Nanobody design against the NTF2-related export protein of Macrostomum lignano

A lysine stands out from a helix of the NTF2-related export protein of the flatworm Macrostomum lignano, offering a binder both a long hydrocarbon stem and a charged tip. The site around it spans a helical face and a neighbouring strand, and the binder is a nanobody. All structures and outcomes here come from a prediction model, and real binding may differ.

Target sequence: MSSDNNKPLDQARCDAAAVRFCTMYYKRMSDTRQNLTPLYADQAVLAWNGHRHSGKQEIGQFYAQLPNCIAQPYSVSAQLLDGDIFPPNSLLATCHGQVKFLRCEDRRHKLFSQAFVLSRQSDGTFVILSDTFRTSEP

Starting nanobody: QVQLQESGGGLVQPGGSLRLSCAASGDISSIYAMGWYRQSPGKQRELVATILSSGIALHVYSVKGRFTISRENAKNAWYLQMNSLKPEDTGVYYCHADISGDRESWGQGTQVTVSS

The predicted pose of the binder on its target:
């Protein structure tokens, strides 16, 4: 077990973790969509433009049907979450960017915002507990 | 394989500026993202900024407005422009490549010291 995994998450590590997580997340969303499912906790909930998908399996099925896209984050913000209310080493990551869905009738890019509640596991990786994604027109 | 070599570190007074360079060789087309990490004395290596192959740059909050990551395509070089340096910015700075197939490469590091 790495000594890094034993240290409590602080705001500086929270910021770095969020940028690193989001860079990997949108790479997978764009290139290796099937590798998003393992990032979700078994009981995670995804709200995609107001439509809820409960649990890792439903979320995986949703992403498998989503049209191919190119997603690029422009900004990432992070907030350390209270360990008395959330699991220890939890953070809120908020991402803003643009997404272009390929092979869709409207091929113009859209803006997105996405909020993740992340929790650091014992192996140092983050798992998604809650995920809200919403698009809007530029 | 991708090989990375940093340069441009040194000693600087608070408020000063430095420009770090990272030269890449090998399979450049396989690079998805380049990043700069720093390791302060007694602390863990942490991400400072990353730039995607698309050109989009992401900076951690503590360096926004002071540091800028950029790329020079003609030279296969990446830069970290560091302005308004603070003693807290002291550390070893590493160039990092996020490579296709979930691979990565690290440079050897360059020392930045901001003396008060």
């Amino acid at each position: 077990m790495s000594s890094d995994n034993n240290k409590p998450l602080d705001q500086a590590r929270c910021d770095a973790a969020a940028v690193r997580f989001c860079t990997m997340y949108y790479k997978r969303m764009s290139d290796t969509r099937q590798n998003l499912t393992p990032l979700y906790a078994d009981q995670a909930v995804l709200a995609w433009n107001g439509h809820r998908h409960s649990g890792k399996q439903e979320i995986g099925q949703f992403y498998a049907q989503l049209p191919n896209c190119i997603a690029q984050p422009y900004s990432v913000s992070a907030q350390l979450l209270d360990g008395d209310i959330f699991p220890p080493n939890s953070l809120l990551a908020t991402c803003h960017g643009q997404v272009k869905f390929l092979r869709c009738e409207d091929r113009r890019h859209k803006l997105f915002s996405q909020a993740f509640v992340l929790s650091r596991q014992s192996d140092g990786t983050f798992v998604i507990l809650s995920d809200t994604f919403r698009t809007s027109e530029p | 394989q991708v090989q990375l070599q940093e340069s441009g570190g040194g000693l600087v007074q608070p408020g000063g500026s430095l420009r770090l360079s990272c030269a890449a060789s090998g399979d450049i087309s396989s690079i998805y993202a380049m990043g700069w990490y720093r390791q302060s004395p007694g602390k863990q290596r942490e991400l400072v900024a990353t730039i995607l192959s698309s050109g989009i740059a992401l900076h951690v909050y503590s360096v926004k407005g002071r540091f800028t990551i950029s790329r020079e395509n003609a030279k296969n070089a990446w830069y970290l422009q560091m302005n308004s340096l603070k003693p807290e910015d002291t550390g070893v700075y590493y160039c990092h490549a996020d490579i296709s197939g979930d691979r990565e490469s690290w440079g050897q590091g360059t020392q930045v010291t901001v003396s008060s």

Residues are numbered sequentially along each chain, without an antibody numbering scheme. At the start, the binder's Tyr32 in CDR1 rests against that lysine, target Lys27. In CDR2, Ile56 lies on target Gln72 and Tyr74, and Leu58 on target Val19, Tyr74, Ser75 and Val76. From the framework, Leu47 meets target Val19 and Arg20, Gln44 meets Asp4, and Val60 meets Asp15. Each step makes replacements in the binder and is compared with the best design so far.

Step 1, p.Tyr32His, ranks far worse than the start. Tyrosine lies against target Lys27, whereas with histidine the model finds no reliable placement for the nanobody. The smaller, more polar ring probably covers the lysine's stem less well.

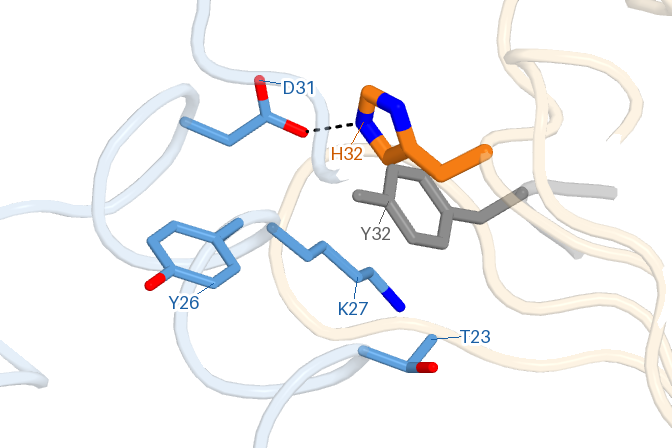
Binder p.Tyr32His near target Thr23, Tyr26, Lys27 and Asp31, with the old side chain in gray, the new one in orange and target residues in blue. Dashes in these pictures mark polar contacts in a single prediction; only those that persist from model to model count as bonds in the text.

With p.Tyr32Arg in step 2, the design is much less likely to bind, by the model. Again no dependable arrangement emerges. Arginine is long enough, but it lacks the aromatic ring and may put a positive charge beside that of target Lys27.

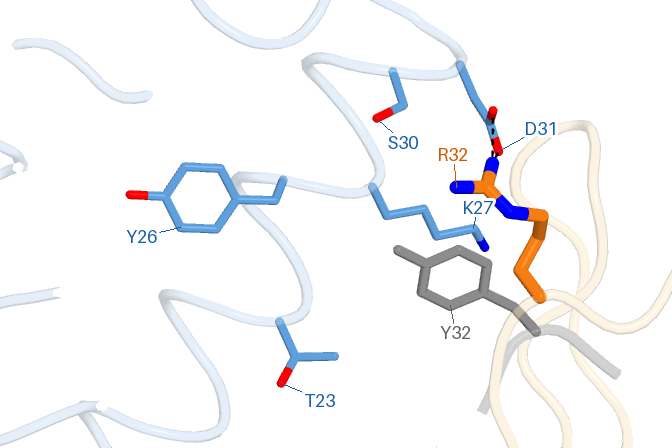
Binder p.Tyr32Arg with target Thr23, Tyr26, Lys27, Ser30 and Asp31.

Step 3 combines p.Tyr32Met+p.Ser54Thr, for a large predicted loss. The original Ser54, in CDR2, only grazes target Gln72, and the variant cannot be placed with confidence. Flexible methionine may be a poor substitute for a flat ring on target Lys27, although the two replacements cannot be separated.

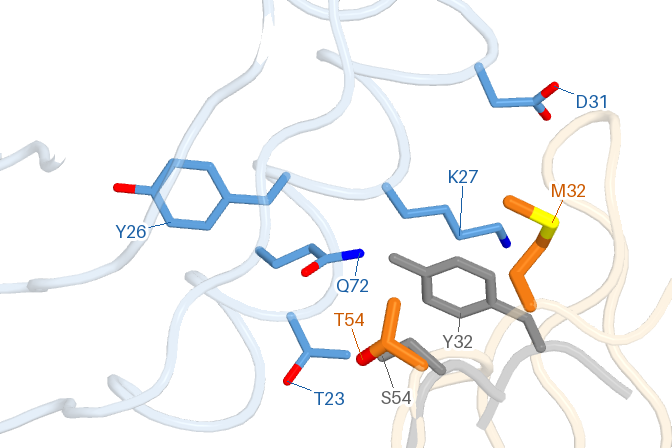
Binder p.Tyr32Met+p.Ser54Thr with target Thr23, Tyr26, Lys27, Asp31 and Gln72.

In step 4, p.Tyr32Ser+p.Asp98Glu, the modelled interface deteriorates sharply. Both positions face target Lys27, with Asp98 of CDR3 only brushing it at this stage. Serine removes the ring while glutamate extends the acid's reach, and the resulting complex is too uncertain to apportion the effect. The starting design remains the best so far.

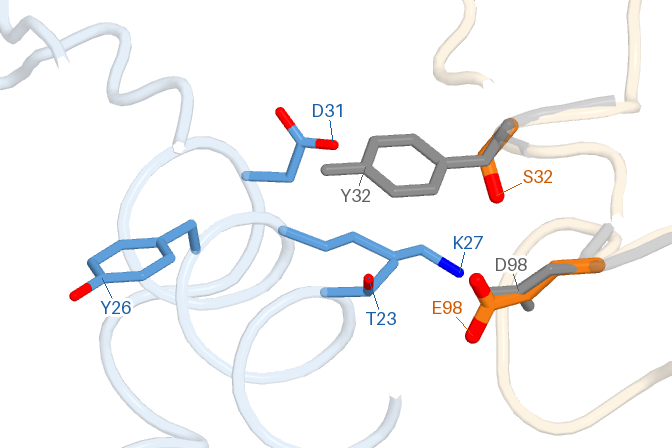
Binder p.Tyr32Ser+p.Asp98Glu, overlaid on the earlier design's pose, with target Thr23, Tyr26, Lys27 and Asp31.

Step 5, p.Ser100Arg, is predicted to stabilize the complex. Serine at this CDR3 position has no lasting contact, while arginine reaches target Asp31 and forms a salt bridge, which plausibly explains the gain. Elsewhere, binder Tyr37 settles against target Arg20, and Ile56 shifts from target Gln72 to Pro73. Arg100 is carried forward.

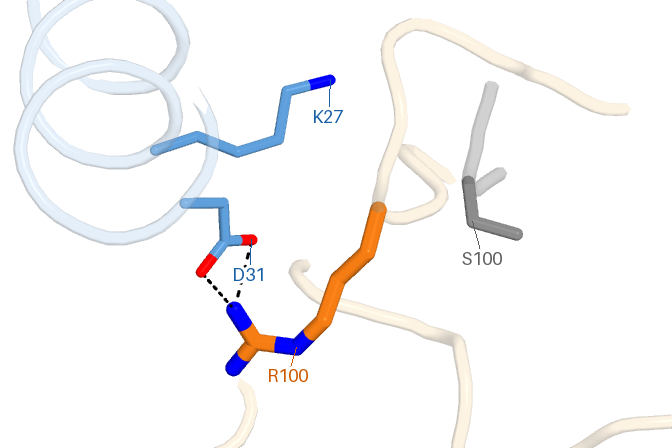
Binder p.Ser100Arg with target Lys27 and Asp31.

Step 6 brings p.Ser54Gly+p.Ile56Ala to CDR2 and ranks worse. Glycine skims target Gln72 just as serine does, but alanine keeps only Tyr74, where isoleucine also covers Pro73. Less hydrophobic cover on the target's strand is a likely cause, though a more flexible backbone at glycine could contribute.

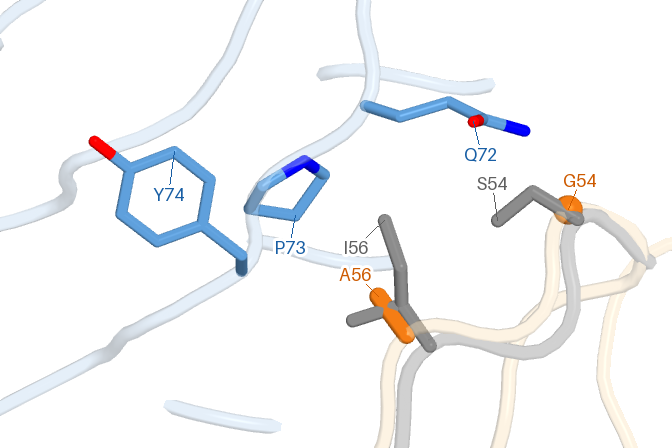
Binder p.Ser54Gly+p.Ile56Ala with target Gln72, Pro73 and Tyr74.

The charge reversal p.Arg100Asp in step 7 is predicted to destabilize the complex greatly. The bridge to target Asp31 disappears, and aspartate finds no steady partner. Binder Asp98 also loses the salt bridge it makes to target Lys27 in the best design so far, Leu58 leaves target Ser75, and Ile56 slides from Pro73 back to Gln72. Repulsion from target Asp31 may be unsettling the loop and its surroundings.

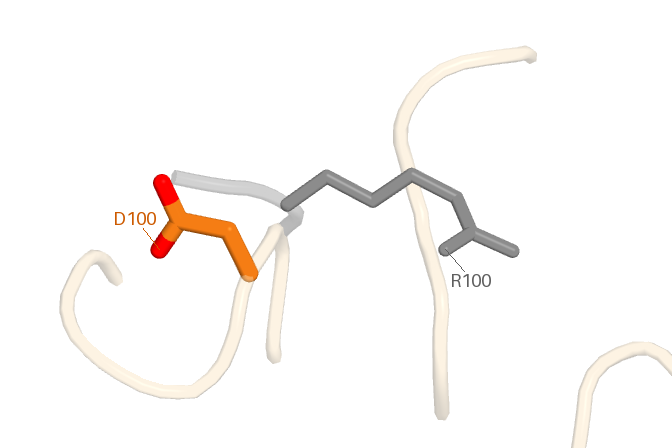
Binder p.Arg100Asp, with the old binder overlaid on the new pose and no target residue near enough to draw.

After p.Arg100His in step 8, the ranking is essentially unchanged. Histidine lies against target Asp31 and hydrogen-bonds to it in place of the salt bridge, while binder Ile56 loses target Pro73. This suggests that a hydrogen-bond donor with enough reach can serve without a full positive charge. Arg100 stays.

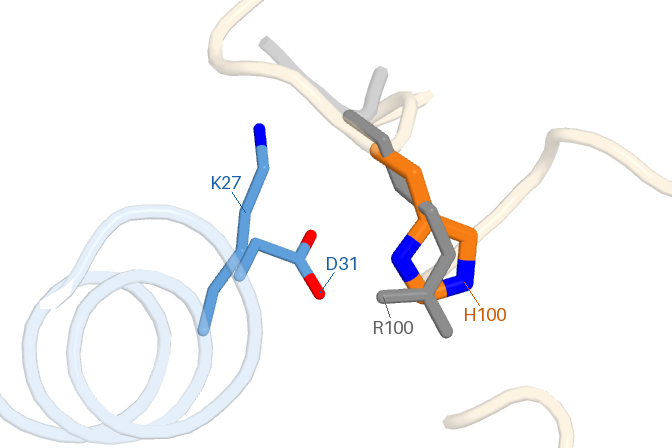
Binder p.Arg100His with target Lys27 and Asp31.

Step 9 tries p.Tyr32His on the Arg100 design, and the predicted loss is large. Tyrosine here touches target Thr23 as well as Lys27, and histidine leaves the nanobody without a convincing position. The added salt bridge evidently does not make up for the tyrosine.

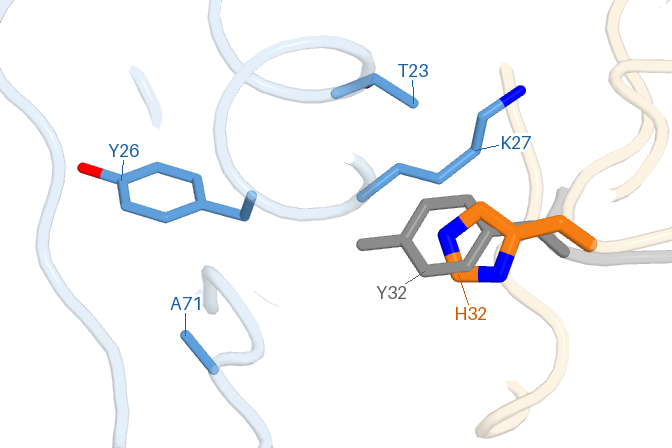
Binder p.Tyr32His with target Thr23, Tyr26, Lys27 and Ala71.

Step 10, p.Ser54Leu+p.Asp98Asn, ranks far worse. Asp98 lies against target Lys27 and pairs with its charge, whereas Ser54 hardly meets target Gln72. The variant has no trustworthy pose. Neutral asparagine cannot form the salt bridge, which is a reasonable explanation, but the bulkier leucine may also interfere.

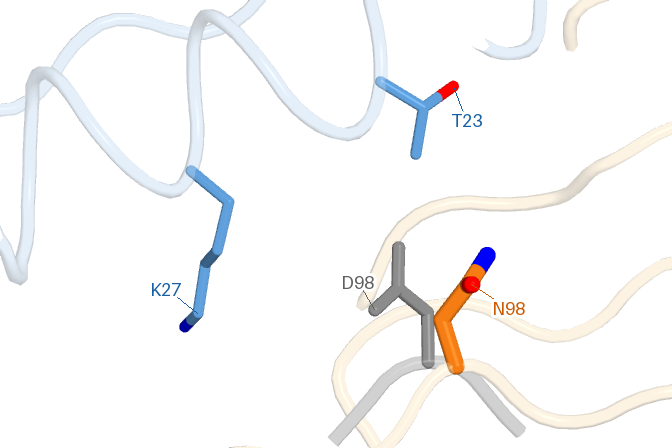
Binder p.Asp98Asn with target Thr23 and Lys27.

With p.Tyr32Leu in step 11, the modelled interface deteriorates severely. The tyrosine's contacts with target Thr23 and Lys27 give way to an unresolved arrangement. Hydrophobicity alone seems insufficient here, since leucine lacks the flat face, reach and hydroxyl of tyrosine.

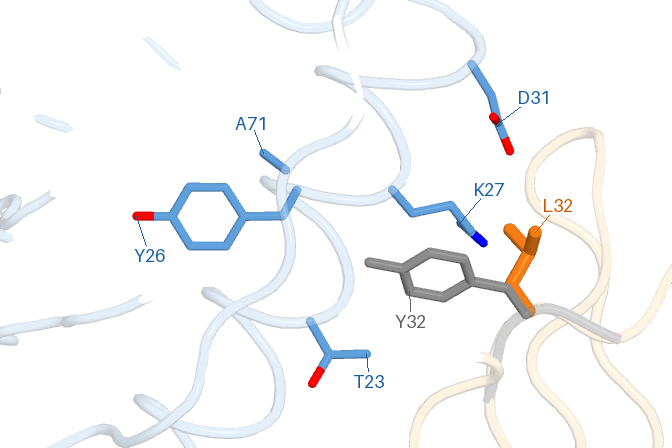
Binder p.Tyr32Leu, overlaid on the earlier design's pose, with target Thr23, Tyr26, Lys27, Asp31 and Ala71.

Step 12 introduces p.Asp98Tyr+p.Asp102Tyr in CDR3, making the design far less likely to bind, by the model. Beforehand, Asp98 bridges to target Lys27, and Asp102 bridges to target Arg28 and hydrogen-bonds to Asn35. Afterwards, the model cannot settle on a complex. Two bulky neutral rings probably suit this basic patch poorly, though the share of each is unknown.

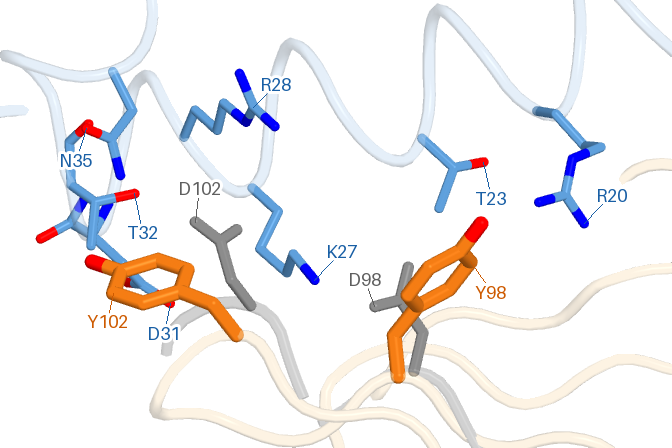
Binder p.Asp98Tyr+p.Asp102Tyr, overlaid on the earlier design's pose, with target Arg20, Thr23, Lys27, Arg28, Asp31, Thr32 and Asn35.

Step 13, p.Thr50Val+p.Gly101Arg, yields a predicted gain. In CDR2, valine stays at the fringe of target Val19 and Thr23, as threonine does. In CDR3, Arg101 makes a backbone hydrogen bond to target Asp31, where glycine has no stable contact. Binder Leu52 gains target Gln72, while Tyr32 lets go of Thr23, Ile56 of Pro73 and Leu58 of Val76. A less flexible CDR3 or a less polar position 50 could each help, and neither is tested alone. Both replacements are carried forward.

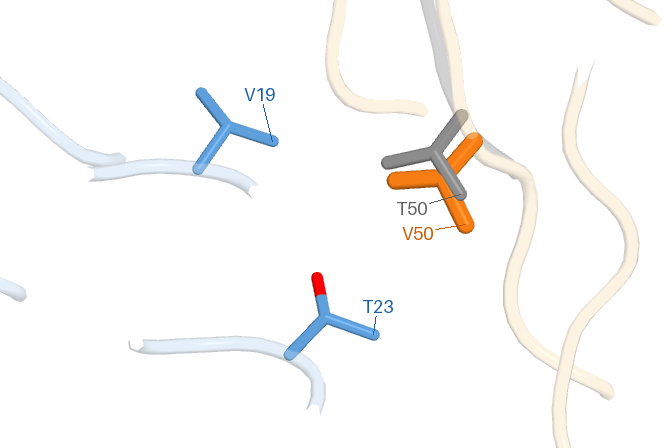
Binder p.Thr50Val with target Val19 and Thr23.

In step 14, p.Tyr32Ser ranks far below the best design so far. Serine hydrogen-bonds to target Lys27 instead of lying along it. Binder Val60 gains target Asp15, but Leu52 loses Gln72, and the hydrogen bonds from Arg101 to target Asp31 and from Asp102 to target Asn35 disappear. A small polar contact apparently cannot replace the ring, which may also help hold the neighbouring loops in position.

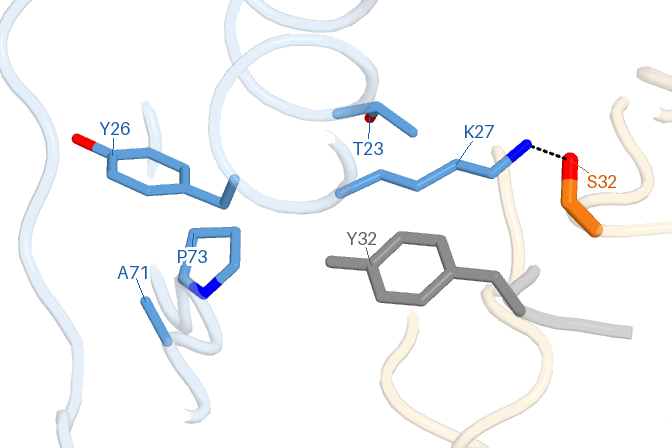
Binder p.Tyr32Ser with target Thr23, Tyr26, Lys27, Ala71 and Pro73.

Step 15, p.Asp98Gly, is predicted to destabilize the complex strongly. Glycine gives up both the packing and the salt bridge with target Lys27. The backbone hydrogen bonds of binder Ile99 to Lys27 and Arg101 to target Asp31 go too, as does Leu52's contact with target Gln72, although Val60 picks up Asp15. This single replacement shows that Asp98 matters in the model, probably both as a charge partner and as a support for CDR3.

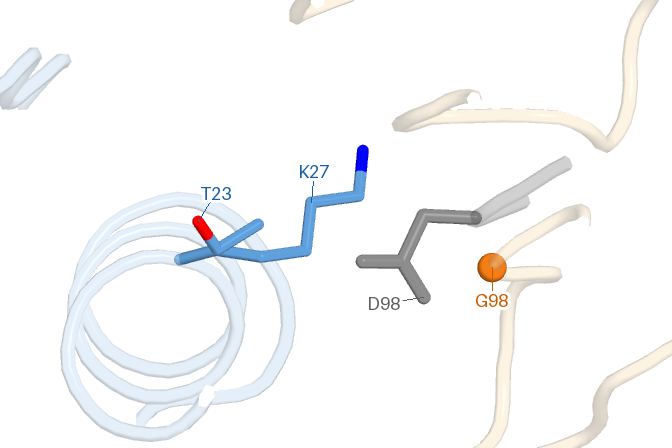
Binder p.Asp98Gly with target Thr23 and Lys27.

For p.Asp102Leu in step 16, the outcome is a large predicted loss. Aspartate here rests on target Thr32 and hydrogen-bonds to it and to Asn35, while leucine holds on to nothing. Binder Arg101 loses its bond to target Asp31 and Leu52 leaves Gln72, though Leu58 regains Val76. This polar edge of the site seems to favor a hydrogen-bond acceptor over a hydrocarbon side chain.

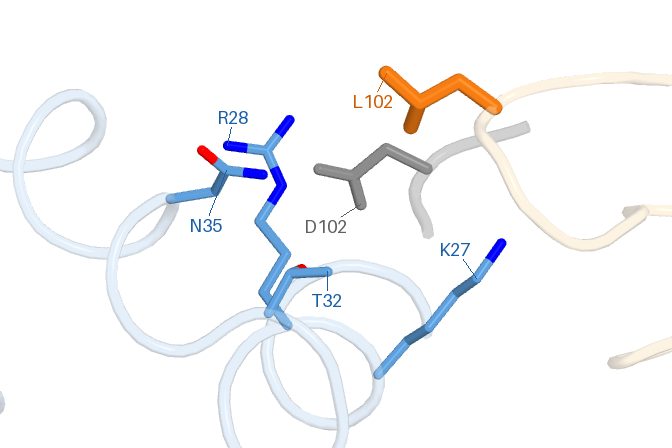
Binder p.Asp102Leu with target Lys27, Arg28, Thr32 and Asn35.

With p.Ile99Gln in step 17, the modelled interface improves. Glutamine keeps the backbone hydrogen bond that isoleucine makes to target Lys27, so the local contacts do not explain the gain. Elsewhere, binder Arg100 recovers its salt bridge to target Asp31 and Leu58 returns to Val76, while Leu52 loses Gln72, Arg101 its bond to Asp31, and Asp102 its bond to Asn35. The polar side chain may let CDR3 settle differently. Gln99 is kept.

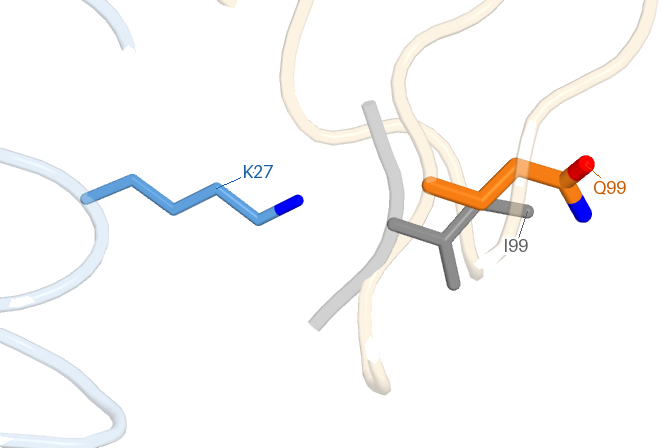
Binder p.Ile99Gln with target Lys27.

The best design overall is therefore p.Thr50Val+p.Ile99Gln+p.Ser100Arg+p.Gly101Arg. It ranks far better than the start, and its interface is predicted with confidence.

Final nanobody: QVQLQESGGGLVQPGGSLRLSCAASGDISSIYAMGWYRQSPGKQRELVAVILSSGIALHVYSVKGRFTISRENAKNAWYLQMNSLKPEDTGVYYCHADQRRDRESWGQGTQVTVSS

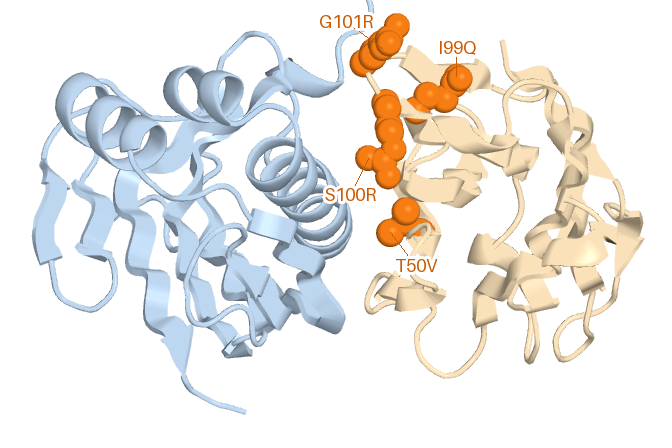
The whole final complex, with the target in pale blue, the binder in pale orange and side chains that differ from the start as orange spheres.

The predictions favor a binder that surrounds target Lys27, with tyrosine at position 32 against its side chain, aspartate at 98 pairing with its charge, and a backbone hydrogen bond from 99, where glutamine ranks above isoleucine. Target Asp31 is best met by arginine or histidine at 100. Aspartate at 102 is worth keeping, although it has no steady contact in the final model. Val50 and Arg101 are supported only as a pair.

On the strand side, the models favor sizeable hydrophobic residues, with binder Ile56 on target Gln72 and Tyr74, and Leu58 across Val19 and Tyr74 to Val76, while Ser54 hydrogen-bonds to Gln72. The framework adds contacts that no step tests directly: Tyr37 on target Arg20, Leu47 on Val19 and Arg20, Glu46 bridging to Arg13 and Arg20, Gln44 on Asp4, and Val60 on Ala16. The predictions argue against histidine, arginine, leucine or serine at 32, removing the acid at 98, an acid at 100, leucine at 102, and shrinking 54 and 56 together.